The target is an oxidoreductase from Mycobacteriaceae, possibly a single domain of it.

Target sequence: MEADATPESVPVEKLHSGDPITDCGQRYIVLESKALSDCVVLELESRVDHHLQVIEKSFPAGYQVDRAHHRIL

Starting nanobody, numbered sequentially along the chain: ELQLVESGGGLVQAGGSLTVSCAASGRSIEDYSVGWSRQAPGKERELVAVIFGAGTAIYADTVKGRFTISRDNAKNTLYLQMNSLKPEDTAMYYCAAELFGGDVEEYWGQGTQVTVSG

Computed backbone of the complex, before any changes:
């Protein structure tokens, strides 16, 4: 059980579906990830101005994002 | 303040089907990641399924293809349809909600017992 509210910096390769992350000040929930040889492709959910958005972003291997500690367990 | 109340648990024969429900009140579940976890006696609680705001659902490997999570935002209610039930699905099933976006607000129901015989 994770009780710590402090985000941790993690490489994109370690993200799983459901992880809440922040990248460049924007909050997302990871919906899916696909690891390729040189990069990770993420499908991400966010809310902007109360509107739900789903986008796809590609990140180089080793790219760091902030992951919040808690998720439904 | 979000409150969650599970219902619909019971005794069912192996191979049977059952739907459990989670009625939410106080706030709309639309703003939350909502899901189901279960705990069998002597085991740690495990995630069963979660549905996100966009409607994407994820499932534990042990239930994929047999269970379906859904929600009805107009009724403020979360559902879990359980098909092809096995004795190892016997557990207390808990509804849970977690606020989107990093600040941890986590809400849990008291659970509903599902018992699969045979």
């Amino acid at each position: 059980m994770e009780a710590d509210a402090t985000p941790e910096s993690v490489p994109v390769e370690k993200l799983h579906s459901g992880d809440p992350i922040t990248d460049c000040g924007q909050r997302y929930i990871v919906l899916e990830s696909k690891a390729l040889s040189d990069c990770v492709v993420l499908e991400l959910e966010s809310r902007v101005d109360h509107h739900l958005q789903v986008i796809e972003k590609s990140f180089p291997a080793g790219y760091q994002v902030d992951r919040a500690h808690h998720r439904i367990l | 303040e979000l409150q969650l109340v599970e219902s619909g648990g019971g005794l069912v024969q192996a191979g049977g089907s059952l739907t459990v429900s989670c009625a939410a009140s106080g706030r709309s579940i639309e703003d939350y990641s909502v899901g189901w976890s279960r705990q069998a006696p002597g085991k740690e609680r495990e995630l069963v399924a979660v549905i996100f705001g966009a409607g994407t659902a994820i499932y534990a490997d042990t239930v994929k293809g047999r269970f379906t999570i859904s929600r009805d935002n107009a009724k403020n209610t979360l559902y879990l349809q359980m098909n092809s039930l096995k004795p190892e699905d016997t557990a207390m099933y808990y509804c849970a909600a977690e606020l989107f976006g990093g600040d941890v607000e986590e809400y849990w129901g008291q659970g509903t017992q599902v018992t699969v015989s045979g």

Every structure and binding outcome here is a computed prediction, and none has been measured.

## Trial 1: Positions 33 and 52

The binder's S33, in CDR1, grazes target I29, while its F52, in CDR2, rests on target G18, I29 and L31. Does S33->M/F52->I bring stronger predicted binding than the starting design has?

Result: No, predicted binding weakens, and the start remains the current lead. The variant cannot be placed reliably on the target, so its contacts cannot tell us which swap is responsible.

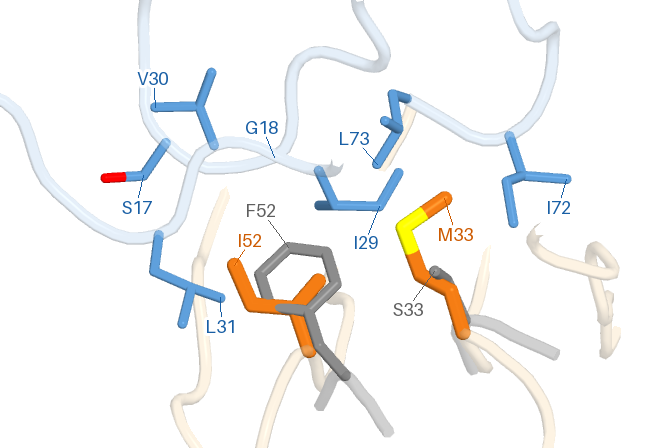
F52->I and S33->M near target G18, I29 and L31, with old side chains gray, new ones orange and target residues blue. In every panel, a dashed line is a polar contact in that particular model; some don't hold up in repeat predictions, and the text doesn't count them.

## Trial 2: Positions 35 and 102

Binder G35, in CDR1, has no lasting target contact, and G102, in CDR3, just brushes target R27. Is G35->D/G102->R predicted to gain affinity?

Result: No, it reduces predicted affinity, and the bound arrangement is uncertain. Replacing glycines with charged side chains may crowd the binder or restrict its backbone, but either swap could be the cause.

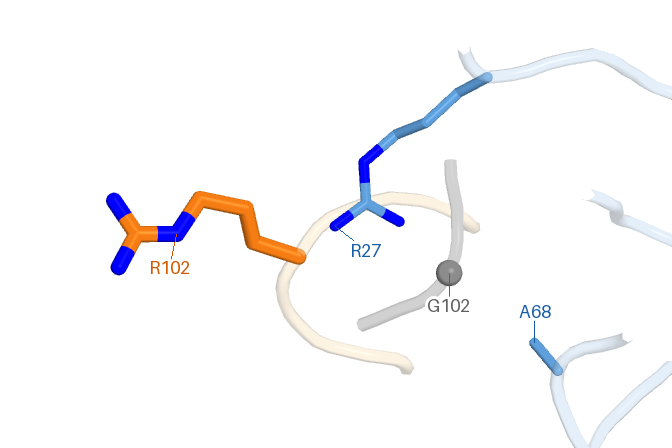
G102->R near target R27 and A68, with the variant laid onto the earlier design's pose.

## Trial 3: Positions 52 and 54

Binder F52 covers target G18, I29 and L31, and the backbone of its CDR2 neighbor A54 hydrogen-bonds to target E45. Up, down or flat: predicted binding after F52->K/A54->H?

Result: Down, with no dependable model of the complex. A charged lysine seems poorly suited to this nonpolar patch, although the histidine may also contribute.

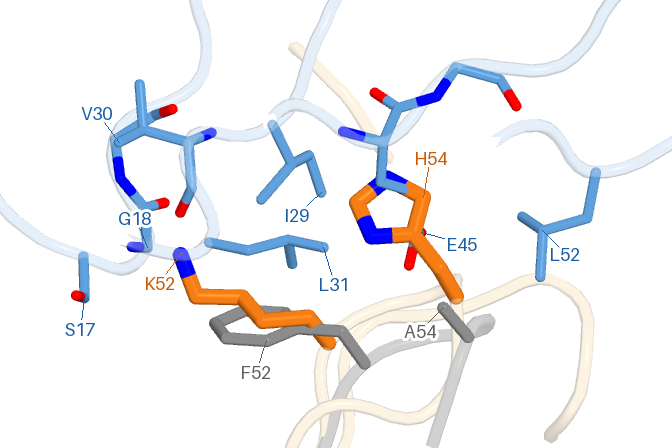
F52->K and A54->H laid onto the earlier design's pose, near target G18, I29, L31 and E45.

## Trial 4: Positions 52 and 101

Take binder F52 on its patch again, along with CDR3's G101, whose backbone bonds to target R27. True or false: F52->M/G101->I costs the binder some predicted binding?

Result: False; modelled binding is about the same, and the current lead stays. Methionine covers the same three residues, suggesting that an aromatic ring is optional there. I101 lies against target R27 to I29 and E45 to R47, yet the added contact brings the pair no net gain.

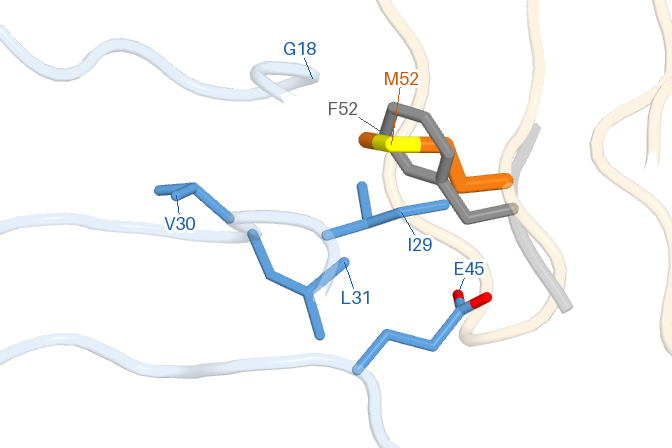
F52->M against target G18, I29 and L31.

## Trial 5: Positions 53 and 106

The backbone of binder G53, in CDR2, bonds to target E45, while E106, in CDR3, has no stable partner on the target. Would you keep G53->D/E106->K or drop it?

Result: Drop it; predicted binding suffers. No reliable pose emerges, so repulsion between the new aspartate and target E45 is only a possibility, as is harm from the charge reversal at 106.

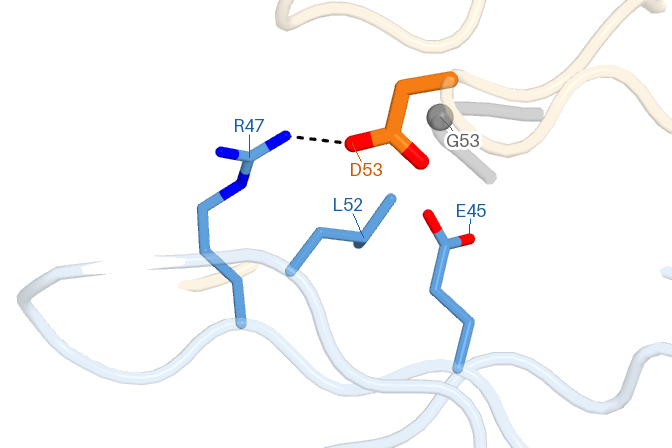
G53->D near target E45, R47 and L52.

## Trial 6: Positions 99 and 100

In the binder's CDR3, L99 makes no consistent contact, and F100 lies against target Y28, I29, E45 and S46. Does L99->Y/F100->Y strengthen predicted binding over the current lead?

Result: Yes, stronger binding is predicted, and both swaps carry forward. Y99 rests on target R47 and H50 and bonds to the H50 backbone. Y100 contacts target P20, I21 and R27 to I29, bonding to the I21 backbone. Tyrosine plausibly suits both sites by pairing a broad ring with a hydroxyl, though this trial cannot divide the credit.

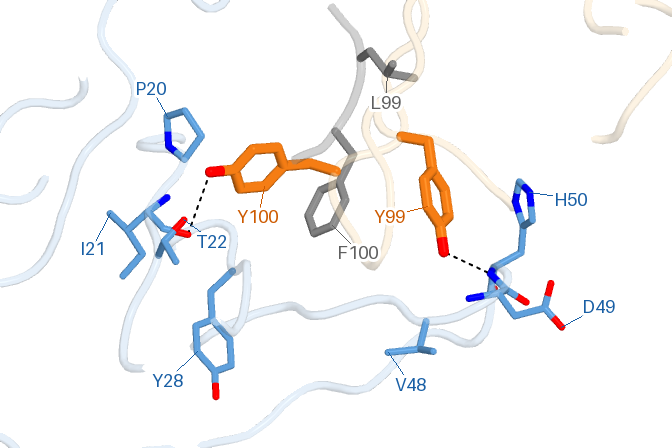
L99->Y and F100->Y among target P20, I21, Y28 and H50.

## Trial 7: Position 102

The backbone of binder G102 now hydrogen-bonds to target R27. Is G102->D a swap that raises predicted affinity?

Result: Yes, predicted affinity improves, making this the current lead. D102 pairs backbone to backbone with target R47, leans on V48 and bonds to the backbone of D49. Anchoring CDR3 along this stretch apparently outweighs binder Y100's lost contacts with target I21.

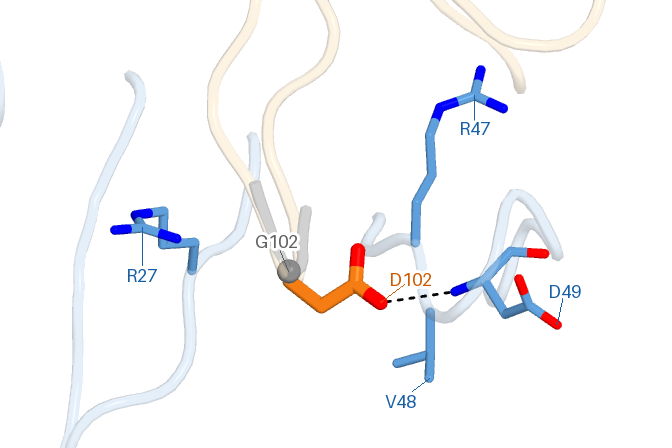
G102->D with target R27, R47, V48 and D49.

## Trial 8: Positions 31 and 58

Binder D31, in CDR1, touches target H50 and bonds through its backbone to target R47. In CDR2, I58 sits against target S17. Is predicted binding up, down or flat after D31->T/I58->L?

Result: Up, by a large margin, and both swaps are kept. Each new residue retains its predecessor's partners. Nearby, binder Y32 settles onto target H50 and binder S33 bonds to target R47, while binder R27 loses a hydrogen bond to H50. Threonine may seat CDR1 better, but leucine's share is unknown.

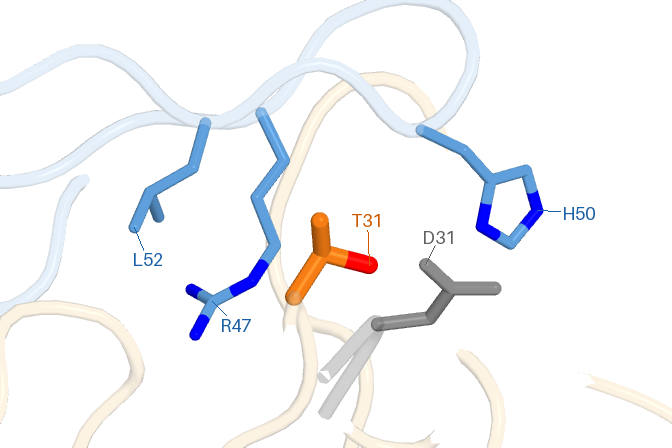
D31->T beside target R47, H50 and L52.

## Trial 9: Position 56

Binder T56, in CDR2, only skims target L31. True or false: T56->V sacrifices some predicted binding?

Result: False; predicted binding holds about level, and the swap is not adopted. Valine, with a methyl in place of the hydroxyl, makes fuller contact with target L31, but this seems to add little.

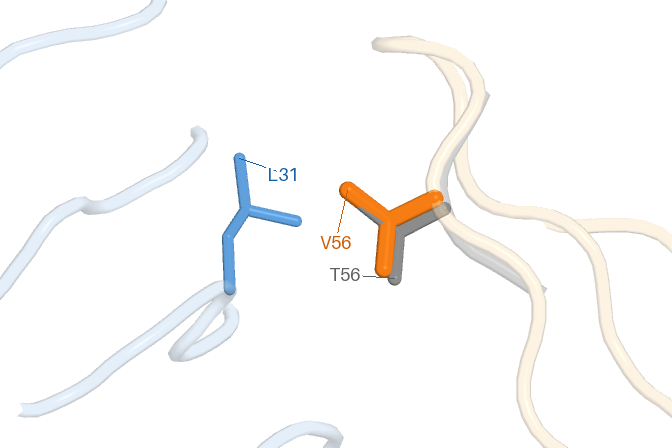
T56->V next to target L31.

## Trial 10: Position 97

At the base of CDR3, binder A97 makes glancing contact with target I72 and L73. Should we keep the A97->Q variant or drop it?

Result: Drop it; modelled binding suffers badly. Glutamine finds no lasting partner. Binder R27 and Y32 leave target H50, and S33 loses its bond to target R47, although Y32 now touches that arginine. The larger side chain probably lacks room and disturbs CDR1.

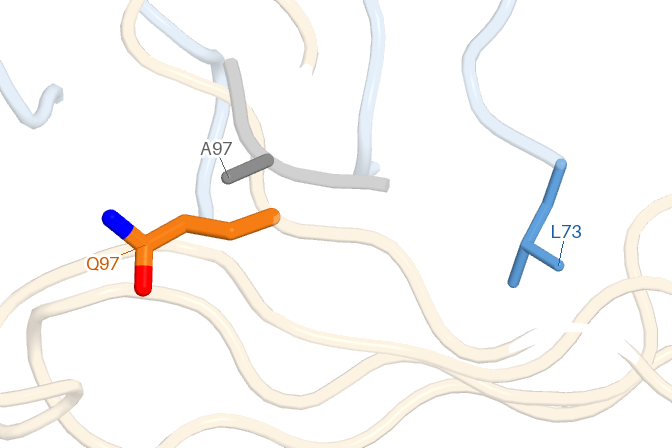
A97->Q near target L73.

## Trial 11: Position 31

Binder T31 rests on target H50 and makes a backbone bond to target R47. Does T31->Q give stronger predicted binding than the current lead?

Result: No, predicted binding weakens. Glutamine keeps both contacts and adds a hydrogen bond to target H50, while binder Y32 gains a backbone bond to target R47. However, the same three CDR1 contacts vanish as in trial 10. Compact threonine may leave its neighbors better placed, which could matter more than extra hydrogen bonds.

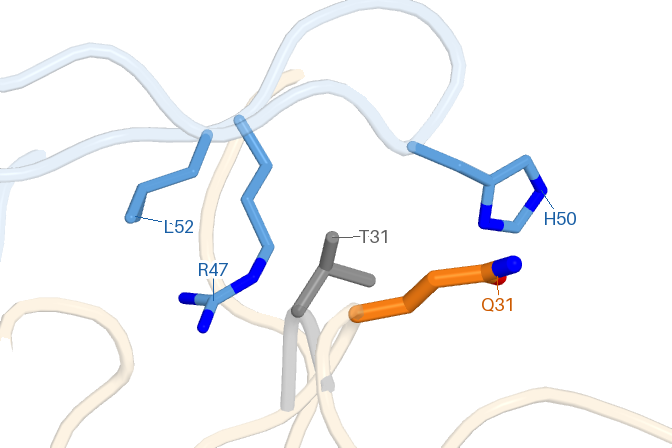
T31->Q with target R47, H50 and L52.

## Trial 12: Positions 99 and 103

Binder Y99 lies on target R47 and H50 and bonds to the H50 backbone. Further along CDR3, D103 hardly reaches target R27. Is Y99->F/D103->E expected to gain affinity?

Result: No, it sharply reduces predicted affinity. Phenylalanine keeps the packing but loses the hydrogen bond, and E103 stays marginal. Binder D102 also comes close to the like-charged target D49. The missing hydroxyl is the likeliest cause, though it is not tested alone.

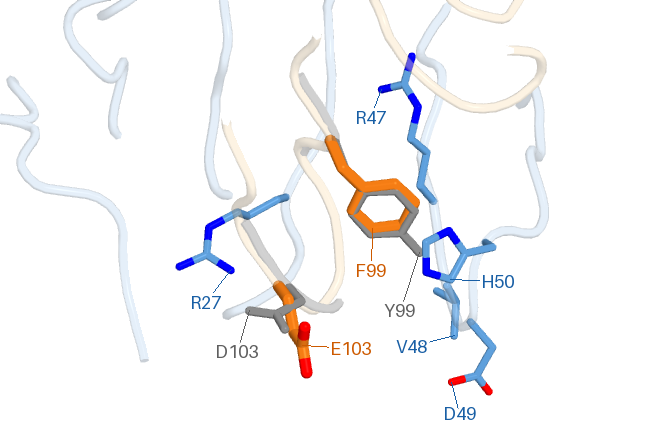
Y99->F and D103->E near target R27, R47, D49 and H50.

## Trial 13: Positions 99 and 100

Binder Y99 holds target R47 and H50, while Y100 covers target P20 and R27 to I29. Up, down or flat: predicted binding after Y99->L/Y100->F, which restores the starting residues?

Result: Down, steeply. F100 keeps its partners and adds target I21 and A68, but L99 reaches only target R47, and the three CDR1 contacts disappear again. This suggests that the ring at 99 both engages target H50 and supports the neighboring loop.

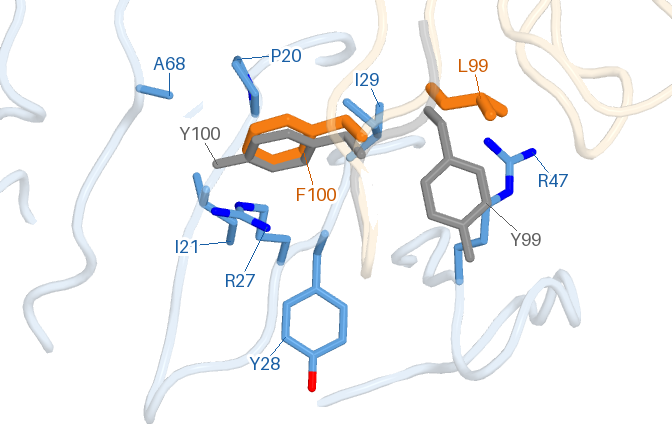
Y99->L and Y100->F among target P20, Y28, I29 and R47.

## Trial 14: Positions 52 and 99

Binder F52 sits on target G18, I29 and L31, and Y99 on target R47 and H50. True or false: F52->L/Y99->L costs some predicted binding?

Result: True, and the predicted loss is large. Binder L52 no longer reaches target G18, though A54 picks up target L31. L99 again gives up target H50, and the same CDR1 contacts go with it. The resemblance to trial 13 points toward position 99 without clearing the other swap.

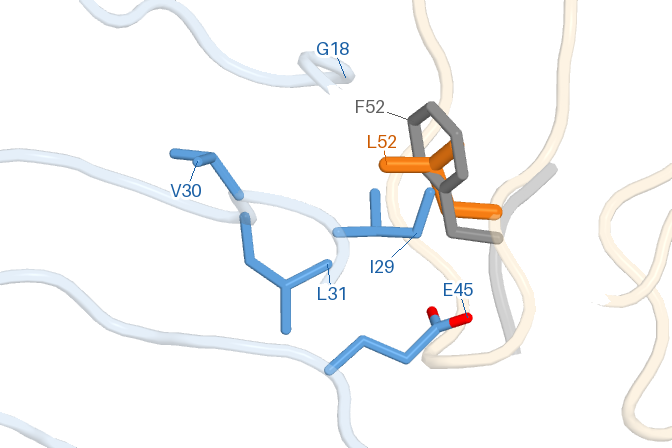
F52->L near target G18, I29 and L31.

## Trial 15: Position 32

Binder Y32, in CDR1, leans against target H50. Would you keep or drop Y32->N?

Result: Drop it; predicted binding falls a long way. Asparagine makes no stable target contact, and binder R27 also leaves target H50. Binder S33 and D102 lose their bonds to target R47, although Y100 gains one. The large ring seems to help organize both loops around this site.

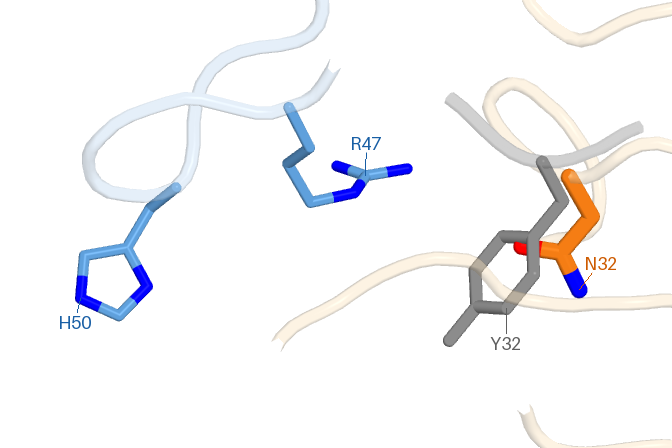
Y32->N beside target R47 and H50.

## Trial 16: Positions 100 and 102

Binder Y100 covers target P20 and R27 to I29, and D102 runs along target R47 to D49. Does Y100->F/D102->P bring about stronger predicted binding?

Result: No, it weakens greatly in the model. F100 remains well packed, but P102 trades all of aspartate's contacts for a backbone bond to target R27. Proline restricts the loop and lacks both a backbone NH and a polar side chain, making it the likelier culprit.

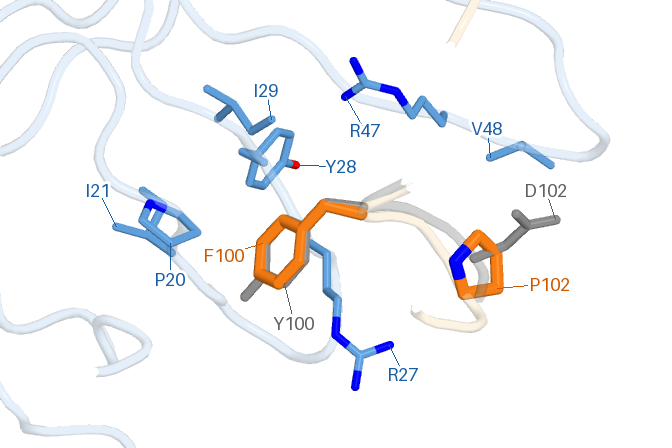
Y100->F and D102->P with target P20, R27, I29, R47 and V48.

## Trial 17: Positions 53 and 102

Binder G53 bonds through its backbone to target E45, and D102 engages target R47 to D49. Does G53->E/D102->N count as a predicted gain in affinity?

Result: No, predicted affinity drops heavily. Asparagine preserves the contacts at 102 and adds a bond to target D49. E53 keeps its backbone bond and touches target L52, but brings a negative charge beside target E45. Repulsion there would also fit trial 5, although neither trial isolates position 53.

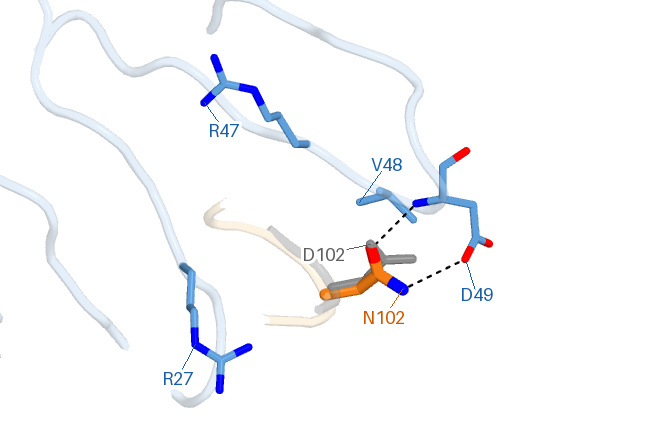
D102->N alongside target R47, V48 and D49.

## Trial 18: Positions 52 and 106

Binder F52 still covers target G18, I29 and L31, and E106 now touches target I72. Where does predicted binding go after F52->L/E106->D: up, down or flat?

Result: Up, and the variant becomes the current lead. Leucine keeps all three partners, while D106 stays on target I72 and forms a salt bridge with target R71. Binder A54 gains contact with target L31 and E105 bonds to target H50, though S33 loses its bond to target R47. The shorter acid may position its charge better, but the credit belongs to the pair. Leucine's acceptability here further implicates Y99->L in trial 14.

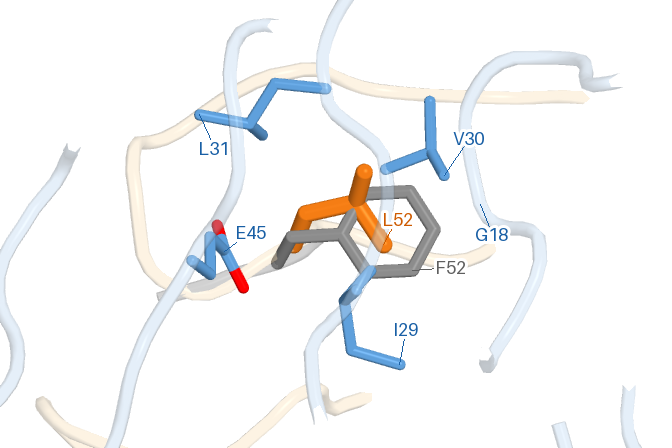
F52->L with target G18, I29, V30 and L31.

## Trial 19: Position 103

Binder D103 has only a faint contact with target R27. True or false: reversing its charge with D103->R costs predicted binding?

Result: False; computed binding is roughly unchanged, and the current lead stays. Arginine bonds to target H50, but binder E105 loses its own bond there, and binder E98 loses its packing and salt bridge with target R71. The gain and losses may cancel.

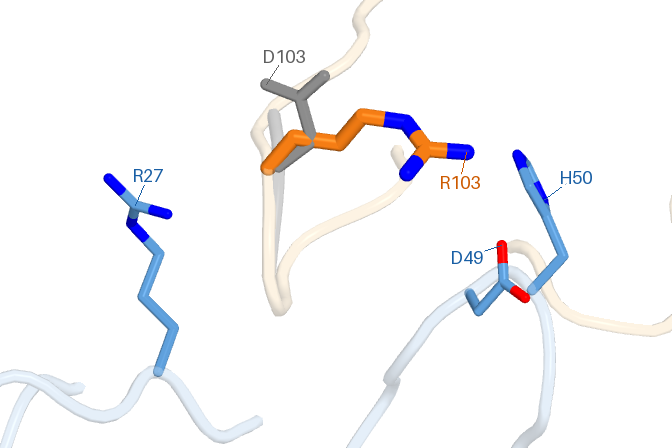
D103->R near target R27, D49 and H50.

## The overall best design

The design from trial 18 is predicted to bind far better than the start, with a confidently modelled interface. It carries D31->T/F52->L/I58->L/L99->Y/F100->Y/G102->D/E106->D.

Final sequence: ELQLVESGGGLVQAGGSLTVSCAASGRSIETYSVGWSRQAPGKERELVAVILGAGTALYADTVKGRFTISRDNAKNTLYLQMNSLKPEDTAMYYCAAEYYGDDVEDYWGQGTQVTVSG

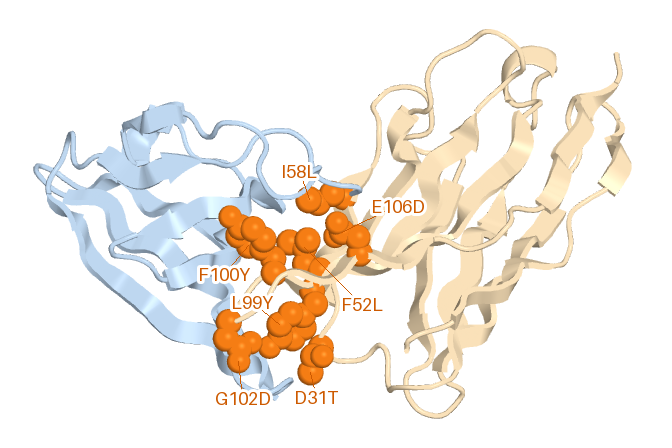
The whole final complex, with the target pale blue, the binder pale orange and side chains that differ from the start as orange spheres.

## What does this target want from a binder?

Above all, the predictions favor a binder that surrounds target R47 to H50 with CDR1 and CDR3. That means a compact threonine at binder position 31, a tyrosine ring at 32, a tyrosine at 99 whose hydroxyl reaches the target backbone, and aspartate at 102. Single swaps support the choices at 31, 32 and 102, while the case for 99 rests on several consistent pairs.

Elsewhere, they favor a nonpolar side chain at binder 52 over target G18, I29 and L31, where leucine, phenylalanine and methionine all appear workable. Tyrosine at 100 covers target P20 and R27 to I29, leucine at 58 meets target S17, and acids at 98 and 106 pair with target R71, though none of these is tested alone.

The predictions favor keeping alanine at binder 97 over the bulkier glutamine. With less certainty, they argue against an acid at 53 beside target E45, lysine at 52 and proline at 102. They also give little reason to add a contact when doing so pulls neighboring residues away from target H50.